Residue by residue: a minibinder against a YkgJ family cysteine cluster protein

The target is a YkgJ family cysteine cluster protein from Acidobacteriota bacterium, possibly a single domain of it.

Target sequence: MKPLSESKALIKLDAIRTEFAGDIRRSYENKAKPCATCETPGACCLDEHFVNVRITRLEAKAIGNALKSMPSKLKEKVYLRIENAVEKYGLDGRSFENYACPLFEKGIGCLVHEIAKPLPCIAHACYERKEDLPPDQLLTEKETEIANLNERVYGELTLLPLPVAVKQILRTSL

Starting binder: MTEKEKILKELDKMMQKADAKEERIIRFYYRQIKMFFNMGDYENAKLDFEALKKKLEKLKKEQ

Here is the predicted structure of the unmutated complex.
């Protein structure tokens, strides 16, 4: 497996994410219940009914870069939410607990929606029929590509809960 | 039967019986669990499987 620089891998990751988001939007999202009429806005990013997303280091780096570009007041609020999530849910073997996504902002939605949203979160829409779901292979193929990019950059594959992975990136950037 | 084989077989059963909402959730965990097994990280695979079971149970109570 050939090494790859982090910056080149991030460009490739963005291309993968953008292509996947485009495919989902064009071919599948019109079959899902629209978020504009949702009775529980933001529930898909909050505890109890939502997936415990685990991400690679490369994906965490993309999220970290997005956070660094935000206004400092918002950025510090999100950093605090990340620290609180890790303390409550992600440290010391509590990884099967659900958690509120620290990237969700009431009134805005996912703060990285346009730039670094993880692929499982992009695919997670309110489909009413099984036949309306995007093919599972579409997500699996893209996630495999991302794992390969991550291994080419860092020499290993890790999958950590999102707040844990992002916290680790923020520590190494400081 | 190994614990890995039991988990994968149970995931297949869950997928067969799932409605659309359940299938989206099961697919998400199944993919992560398979990645953990491929990494040799059986502890995190087991933790994700338990988390999936809890999430599906909560969904059923709210129906």
């Amino acid at each position: 497996m050939k090494p790859l620089s982090e910056s080149k891998a991030l460009i490739k990751l963005d291309a993968i994410r953008t292509e996947f988001a485009g495919d989902i939007r064009r071919s599948y999202e019109n079959k899902a219940k629209p978020c504009a009429t949702c009775e529980t806005p933001g529930a898909c990013c909050l505890d109890e009914h939502f997936v415990n997303v685990r991400i690679t280091r490369l994906e965490a780096k993309a999220i970290g870069n997005a956070l660094k570009s935000m206004p400092s007041k918002l950025k510090e609020k999100v950093y605090l939410r990340i620290e609180n999530a890790v303390e409550k849910y992600g440290l010391d073997g509590r990884s099967f607990e659900n958690y509120a996504c620290p990237l969700f902002e009431k009134g805005i939605g996912c703060l990285v929606h346009e730039i670094a949203k993880p692929l499982p979160c992009i695919a997670h829409a309110c489909y009413e029929r099984k036949e309306d779901l995007p093919p599972d292979q579409l997500l699996t193929e893209k996630e495999t590509e991302i794992a390969n990019l991550n291994e080419r950059v860092y020499g290993e594959l890790t999958l950590l809960p999102l707040p844990v992975a992002v916290k680790q990136i923020l520590r190494t950037s400081l | 039967m190994t614990e890995k084989e039991k988990i994968l077989k149970e995931l297949d059963k869950m997928m067969q019986k799932a409605d659309a909402k359940e299938e989206r959730i099961i697919r998400f965990y199944y993919r992560q669990i398979k990645m953990f097994f491929n990494m040799g990280d059986y502890e995190n695979a087991k933790l994700d499987f338990e988390a999936l079971k809890k999430k599906l149970e909560k969904l059923k109570k709210e129906q």

Everything below, structures and binding outcomes alike, was estimated by computation from predicted interfaces; none of it has been measured.

Round 1 was K58R, on helix 3 of the binder. The K58R variant showed essentially unchanged predicted binding, so the starting design stayed the current lead. K58 had paired its positive charge with the target's E48. R58 kept the charge but lost that salt bridge, and only grazed the target's N98. Since losing the pairing cost nothing visible, this contact probably contributed little to the predicted binding.

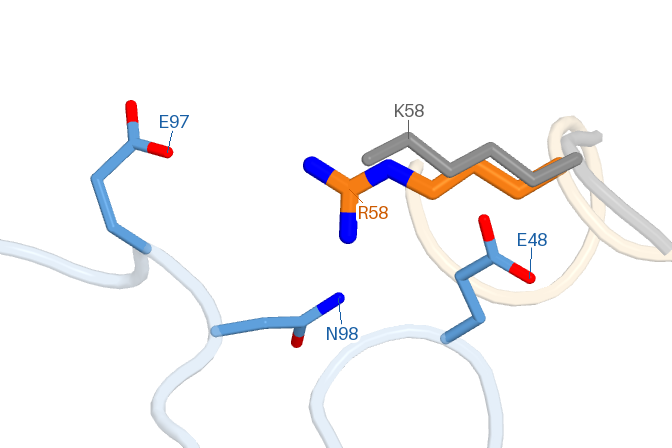
Close-up of K58R with the target's E48, E97 and N98; the old side chain is gray, the new one orange and the target's residues blue. The close-ups each come from a single predicted structure, whose polar contacts are dashed; a bond that most other predictions lack is treated as absent in the text.

Round 2 was F28Y, in the middle of binder helix 2. Compared with the current lead, F28Y produced far tighter predicted binding, and it was carried forward. F28 had sat against the target's V51, N52, V53 and P120. Y28 kept most of that nonpolar contact and added a hydrogen bond from its side chain to the backbone of the target's R54. The likely reason is that tyrosine offers an aromatic ring plus a polar hydroxyl, where phenylalanine has only the ring. Binder R31 also picked up a salt bridge with the target's D136, while binder Q32 lost its hydrogen bonds to the backbone of N52 and R54.

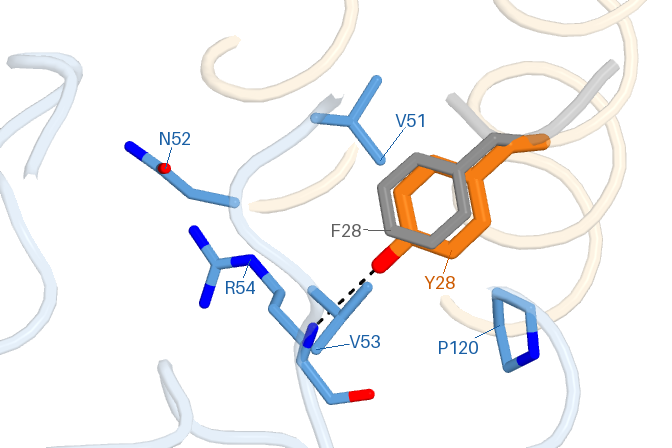
Close-up of F28Y with the target's V51, N52, V53, R54 and P120.

Round 3 was R31F, one helical turn further along helix 2. The R31F variant's affinity probably sank below that of the current lead, going by the prediction, so R31 was kept. R31 had formed salt bridges with the target's D136 and E143 and also touched L139 and T140. F31 still rested against T140 and E143, but a neutral ring cannot pair with acids. That lost charge pairing is the plausible cause of the drop.

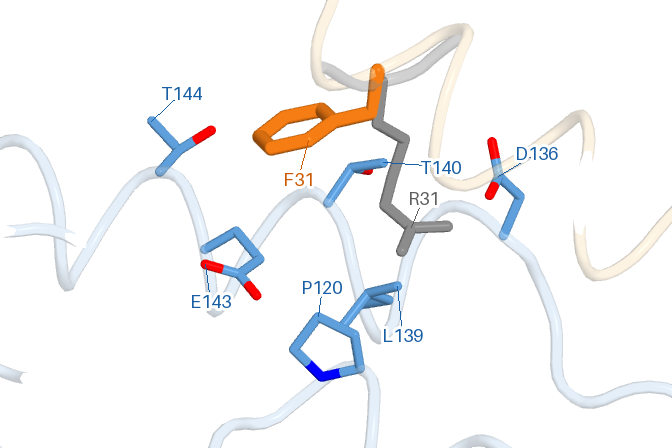
Close-up of R31F with the target's P120, D136, L139, T140, E143 and T144.

Round 4 was D48A, on binder helix 3. With D48A installed, the binder was predicted to be a superior one, and the substitution joined F28Y in the current lead. D48 had made a salt bridge with the target's R54. A48 gave that up and sat against the target's F96 instead. A small nonpolar side chain probably suits a spot beside an aromatic ring better than a charged one does. Elsewhere, binder D41 gained a salt bridge with the target's R94, which may also have helped.

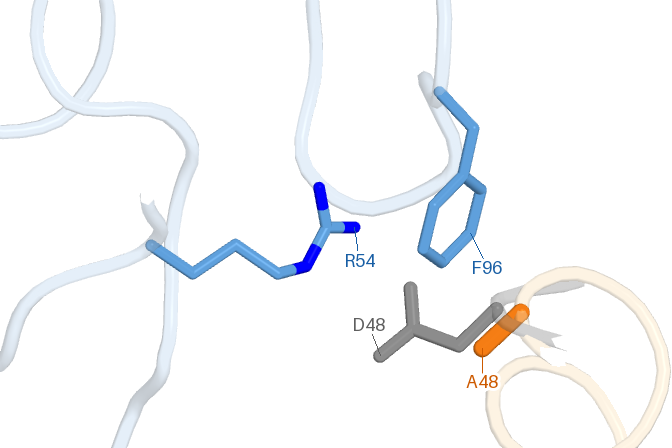
Close-up of D48A with the target's R54 and F96.

Round 5 was A20P, at the start of binder helix 2. In terms of predicted binding, A20P was neither a gain nor a loss relative to the current lead, which stayed as it was. A20 had lain against the target's R129 and K130; P20 kept both neighbors and added E128. Proline often disrupts helices, but it is usually tolerated in the first turn, which may be why it did no visible harm here.

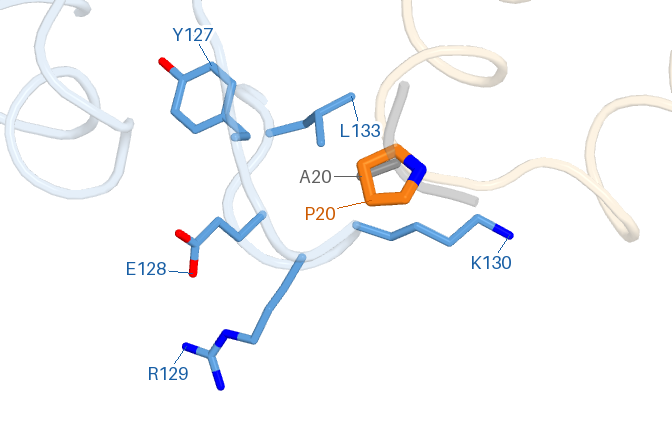
Close-up of A20P with the target's Y127, E128, R129, K130 and L133.

Round 6 was Y28F + L47I, one substitution on helix 2 and one on helix 3. With both in the binder, the complex was predicted to be less stable, so neither was kept. F28 stayed against the target's V53 and P120 and reached H124, but lost the hydrogen bond to the backbone of R54. I47 held the same neighbors as L47, the target's R94 and F96. The missing hydroxyl at position 28 is a reasonable suspect, though the pair was tested together and the blame cannot be assigned with certainty.

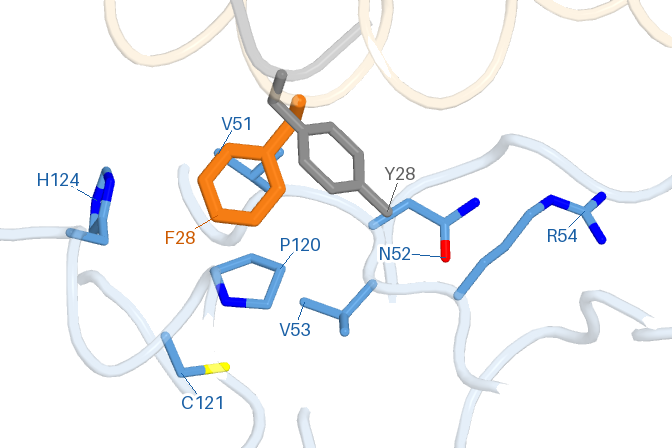
Close-up of Y28F with target residues including V51, N52, V53, R54, P120 and H124.

Round 7 was A18I + I25G, the first in the loop before helix 2 and the second on helix 2 itself. The A18I + I25G variant showed poorer predicted binding, and the current lead was retained. I18 kept the hydrogen bond that the backbone at this position makes to the target's K130. I25 had been only lightly in touch with the target's H49, and G25 had no lasting contact at all. Binder residues K55, L59 and E62 also lost contacts with the target's N98 or H49. Glycine removes a nonpolar side chain and loosens a helix, which may have hurt, but the two changes were not separated.

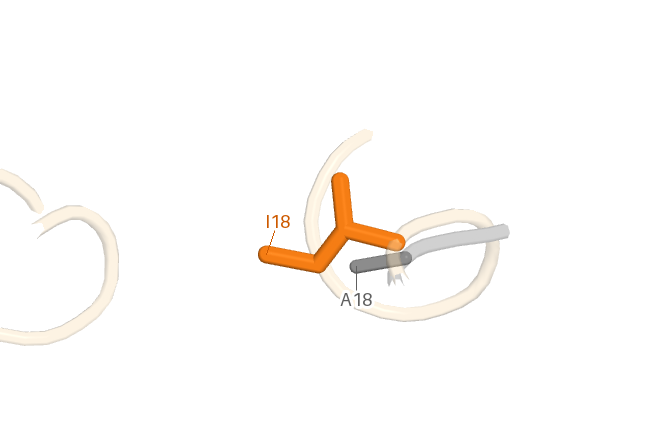
Close-up of A18I, with no target residue close enough to be drawn.

Round 8 was A18S + R24Q, again the loop position plus one on helix 2. Compared with the current lead, A18S + R24Q produced tighter predicted binding, and both substitutions were carried forward. Yet the direct contacts hardly moved. S18 kept the backbone hydrogen bond to the target's K130, and Q24, like R24, made a side-chain hydrogen bond to the backbone of A125 and rested on L133. Binder K55 actually lost contacts with the target's E48, H49 and N98. The contacts do not explain the gain, nor do they show which substitution earned it.

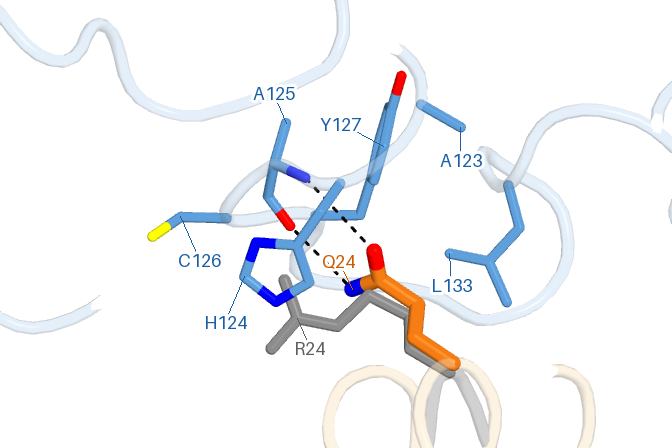
Close-up of R24Q with the target's A123, H124, A125, C126, Y127 and L133.

Round 9 was D19Y, in the same loop. The D19Y variant's affinity probably sank below that of the current lead, according to the prediction, and D19 was retained. Both D19 and Y19 touched the target's K130 only marginally, while neighboring A20 lost its contact with that lysine. One plausible reason is charge: an acid near a lysine is favorable even without a close pairing, and tyrosine does not supply that.

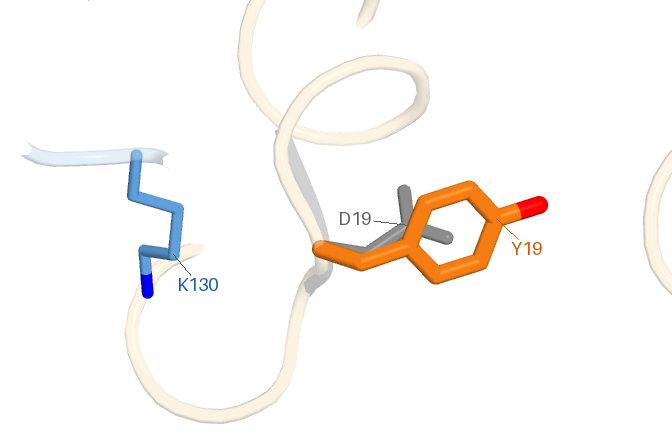
Close-up of D19Y with the target's K130.

Round 10 was R27N, on helix 2. With R27N installed, the binder was predicted to be an equivalent one, so the current lead did not change. R27 had touched the target's L133 and D136 and hydrogen-bonded through its side chain to the backbone of P134. The shorter, uncharged N27 kept only D136. The lost contacts therefore seem to have carried little weight, although binder K55 gained a hydrogen bond to the backbone of the target's E48 that could have offset some of the loss.

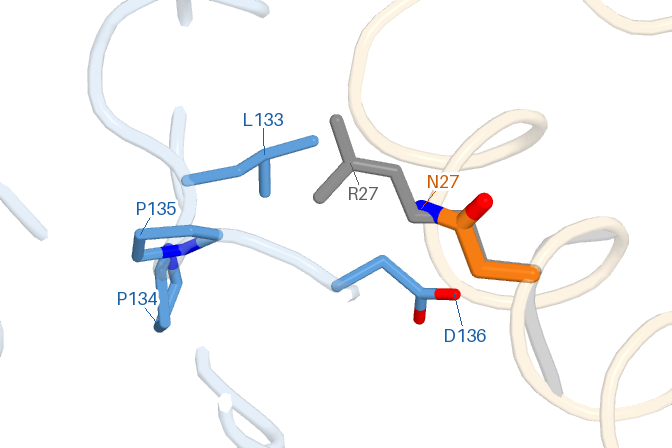
Close-up of R27N with the target's L133, P134, P135 and D136.

Round 11 was K58R once more, now on the updated lead. In terms of predicted binding, K58R was again neither a gain nor a loss, and K58 stayed. This time the contacts ran the other way: K58 had no lasting partner on the target, while R58 formed a salt bridge with E48. Making this pairing helped no more than breaking it had hurt in round 1, which suggests that it matters little in either direction.

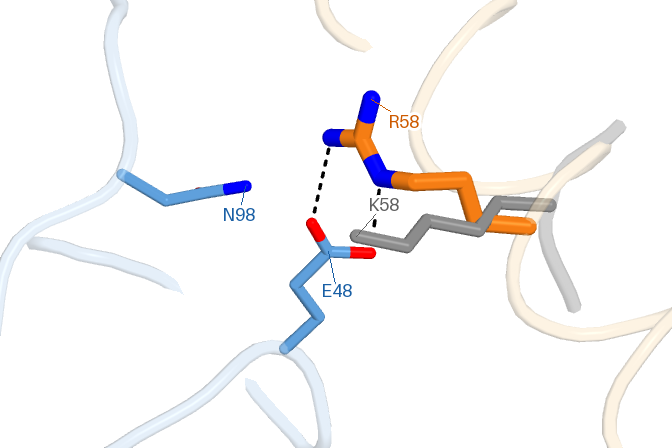
Close-up of K58R with the target's E48 and N98.

Round 12 was S18A + Y28F, which undid a carried substitution at each of those positions. With both reversals in the binder, the complex was predicted to be less stable, so S18 and Y28 remained. A18 kept the backbone hydrogen bond to the target's K130. F28 still lay against V51 and P120 but lost the side-chain hydrogen bonds to the backbone of N52 and R54. The loss of those bonds fits the earlier results at position 28, though a contribution from position 18 cannot be excluded.

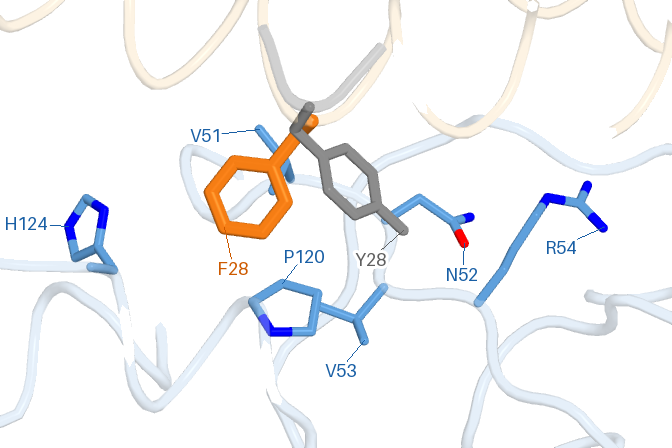
Close-up of Y28F with the target's V51, N52, V53, R54, P120 and H124.

Round 13 was M39D, near the end of helix 2. The M39D variant showed far poorer predicted binding, and M39 was kept. M39 had rested against the target's L157; D39 had no lasting contact with the target. The probable reason is that a charged side chain is a poor replacement for a nonpolar one beside a leucine. Binder R31 also lost its salt bridge with the target's E143 and its contacts with D136 and T140, so the disturbance reached beyond the substituted position.

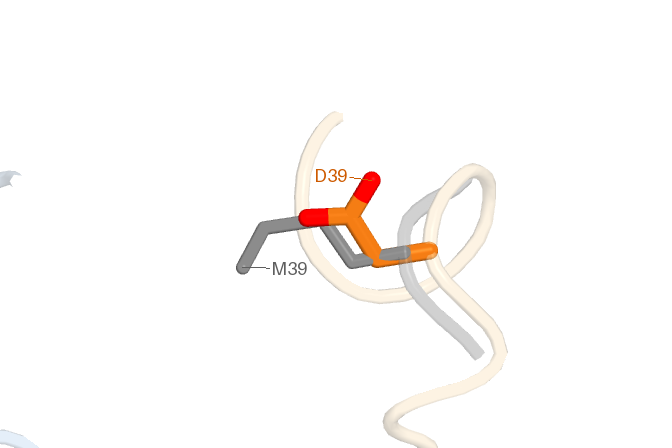
Close-up of M39D, with the old binder laid onto the new pose and no target residue close enough to be drawn.

Round 14 was I25L, on helix 2. Compared with the current lead, I25L produced equivalent predicted binding, and I25 stayed. I25 had lain against the target's V51, while L25 touched V51 and F50 only loosely. Both side chains are nonpolar and of similar size, which probably explains why the swap made so little difference.

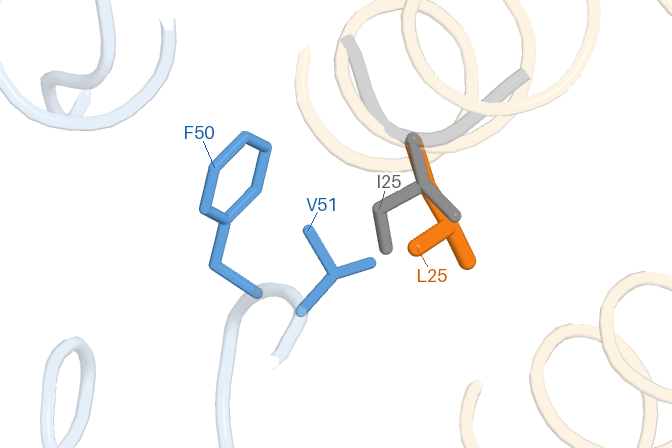
Close-up of I25L with the target's F50 and V51.

Round 15 was E43S, at the start of helix 3. The E43S variant's affinity probably stayed level with that of the current lead, as predicted, and E43 was retained. E43 had formed a salt bridge with the target's R94; S43 replaced it with a hydrogen bond to the same arginine. Binder D41 and N44 lost their polar contacts with R94 as well. A polar link may be enough here, without a full charge pair.

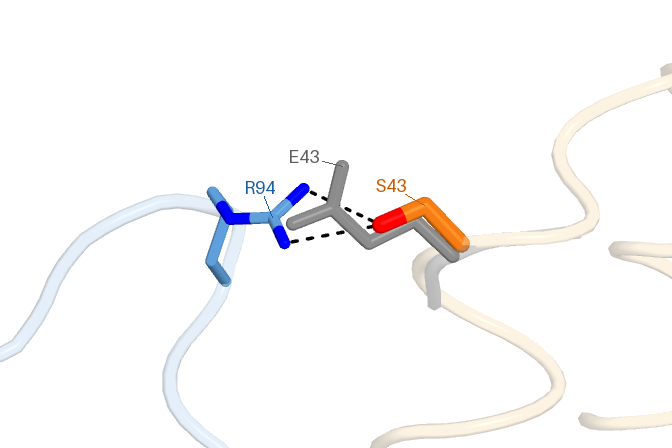
Close-up of E43S with the target's R94.

Round 16 was Q16W, on helix 1. With Q16W installed, the binder was predicted to be an equivalent one, and the current lead stood. Q16 had only brushed the target's K130. W16 made a hydrogen bond to that lysine, but through its backbone, so the large aromatic side chain apparently added nothing useful.

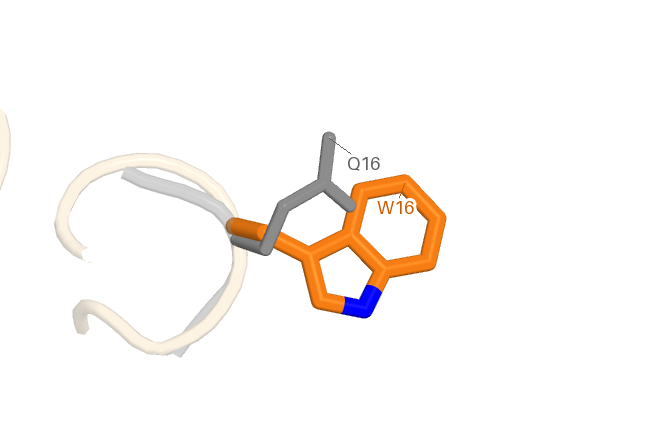
Close-up of Q16W, with no target residue close enough to be drawn.

The overall best was therefore the round 8 design, carrying F28Y + D48A + A18S + R24Q, and predicted to bind far better than the starting design.

Final binder: MTEKEKILKELDKMMQKSDAKEEQIIRYYYRQIKMFFNMGDYENAKLAFEALKKKLEKLKKEQ

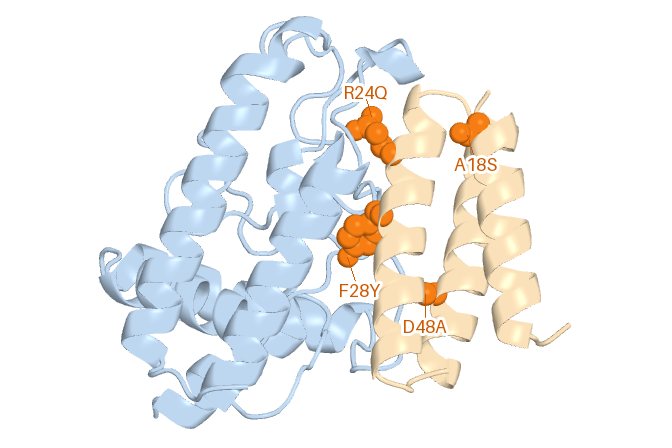
The whole final complex, with the target pale blue, the binder pale orange and the side chains that differ from the start shown as orange spheres.

So what does this target want from a binder? The predictions favor a helix 2 that combines nonpolar contact with well-placed polar groups. Position 28 is the clearest case: an aromatic ring with a hydroxyl, tyrosine, against V51 and P120 and within hydrogen-bonding reach of the R54 backbone. Phenylalanine did worse each time it was tried there, though both reversals came with a second change. Position 31 favors arginine, facing the target's acidic D136 and E143. Position 39 favors a nonpolar side chain such as methionine near L157, and an acid there is the thing to avoid most.

On helix 3, position 48 favors a small nonpolar residue beside F96 over an aspartate paired with R54. In the loop, aspartate at 19 looks better than tyrosine near K130. Serine at 18 and glutamine at 24 are worth keeping as a pair, since their separate effects are unknown.

Other positions look forgiving: 58 accepted lysine or arginine, 20 alanine or proline, 27 arginine or asparagine, 25 isoleucine or leucine, 43 glutamate or serine, and 16 glutamine or tryptophan. Glycine at 25 is harder to judge, because it was tried only alongside A18I. Y29, M35 and F36 also touch the target in the final model, but they were never varied, so their importance remains an open question. The broader lesson is that a new salt bridge or a bigger side chain was not a reliable route to better predicted binding; matching the chemistry of the local surface was a better guide.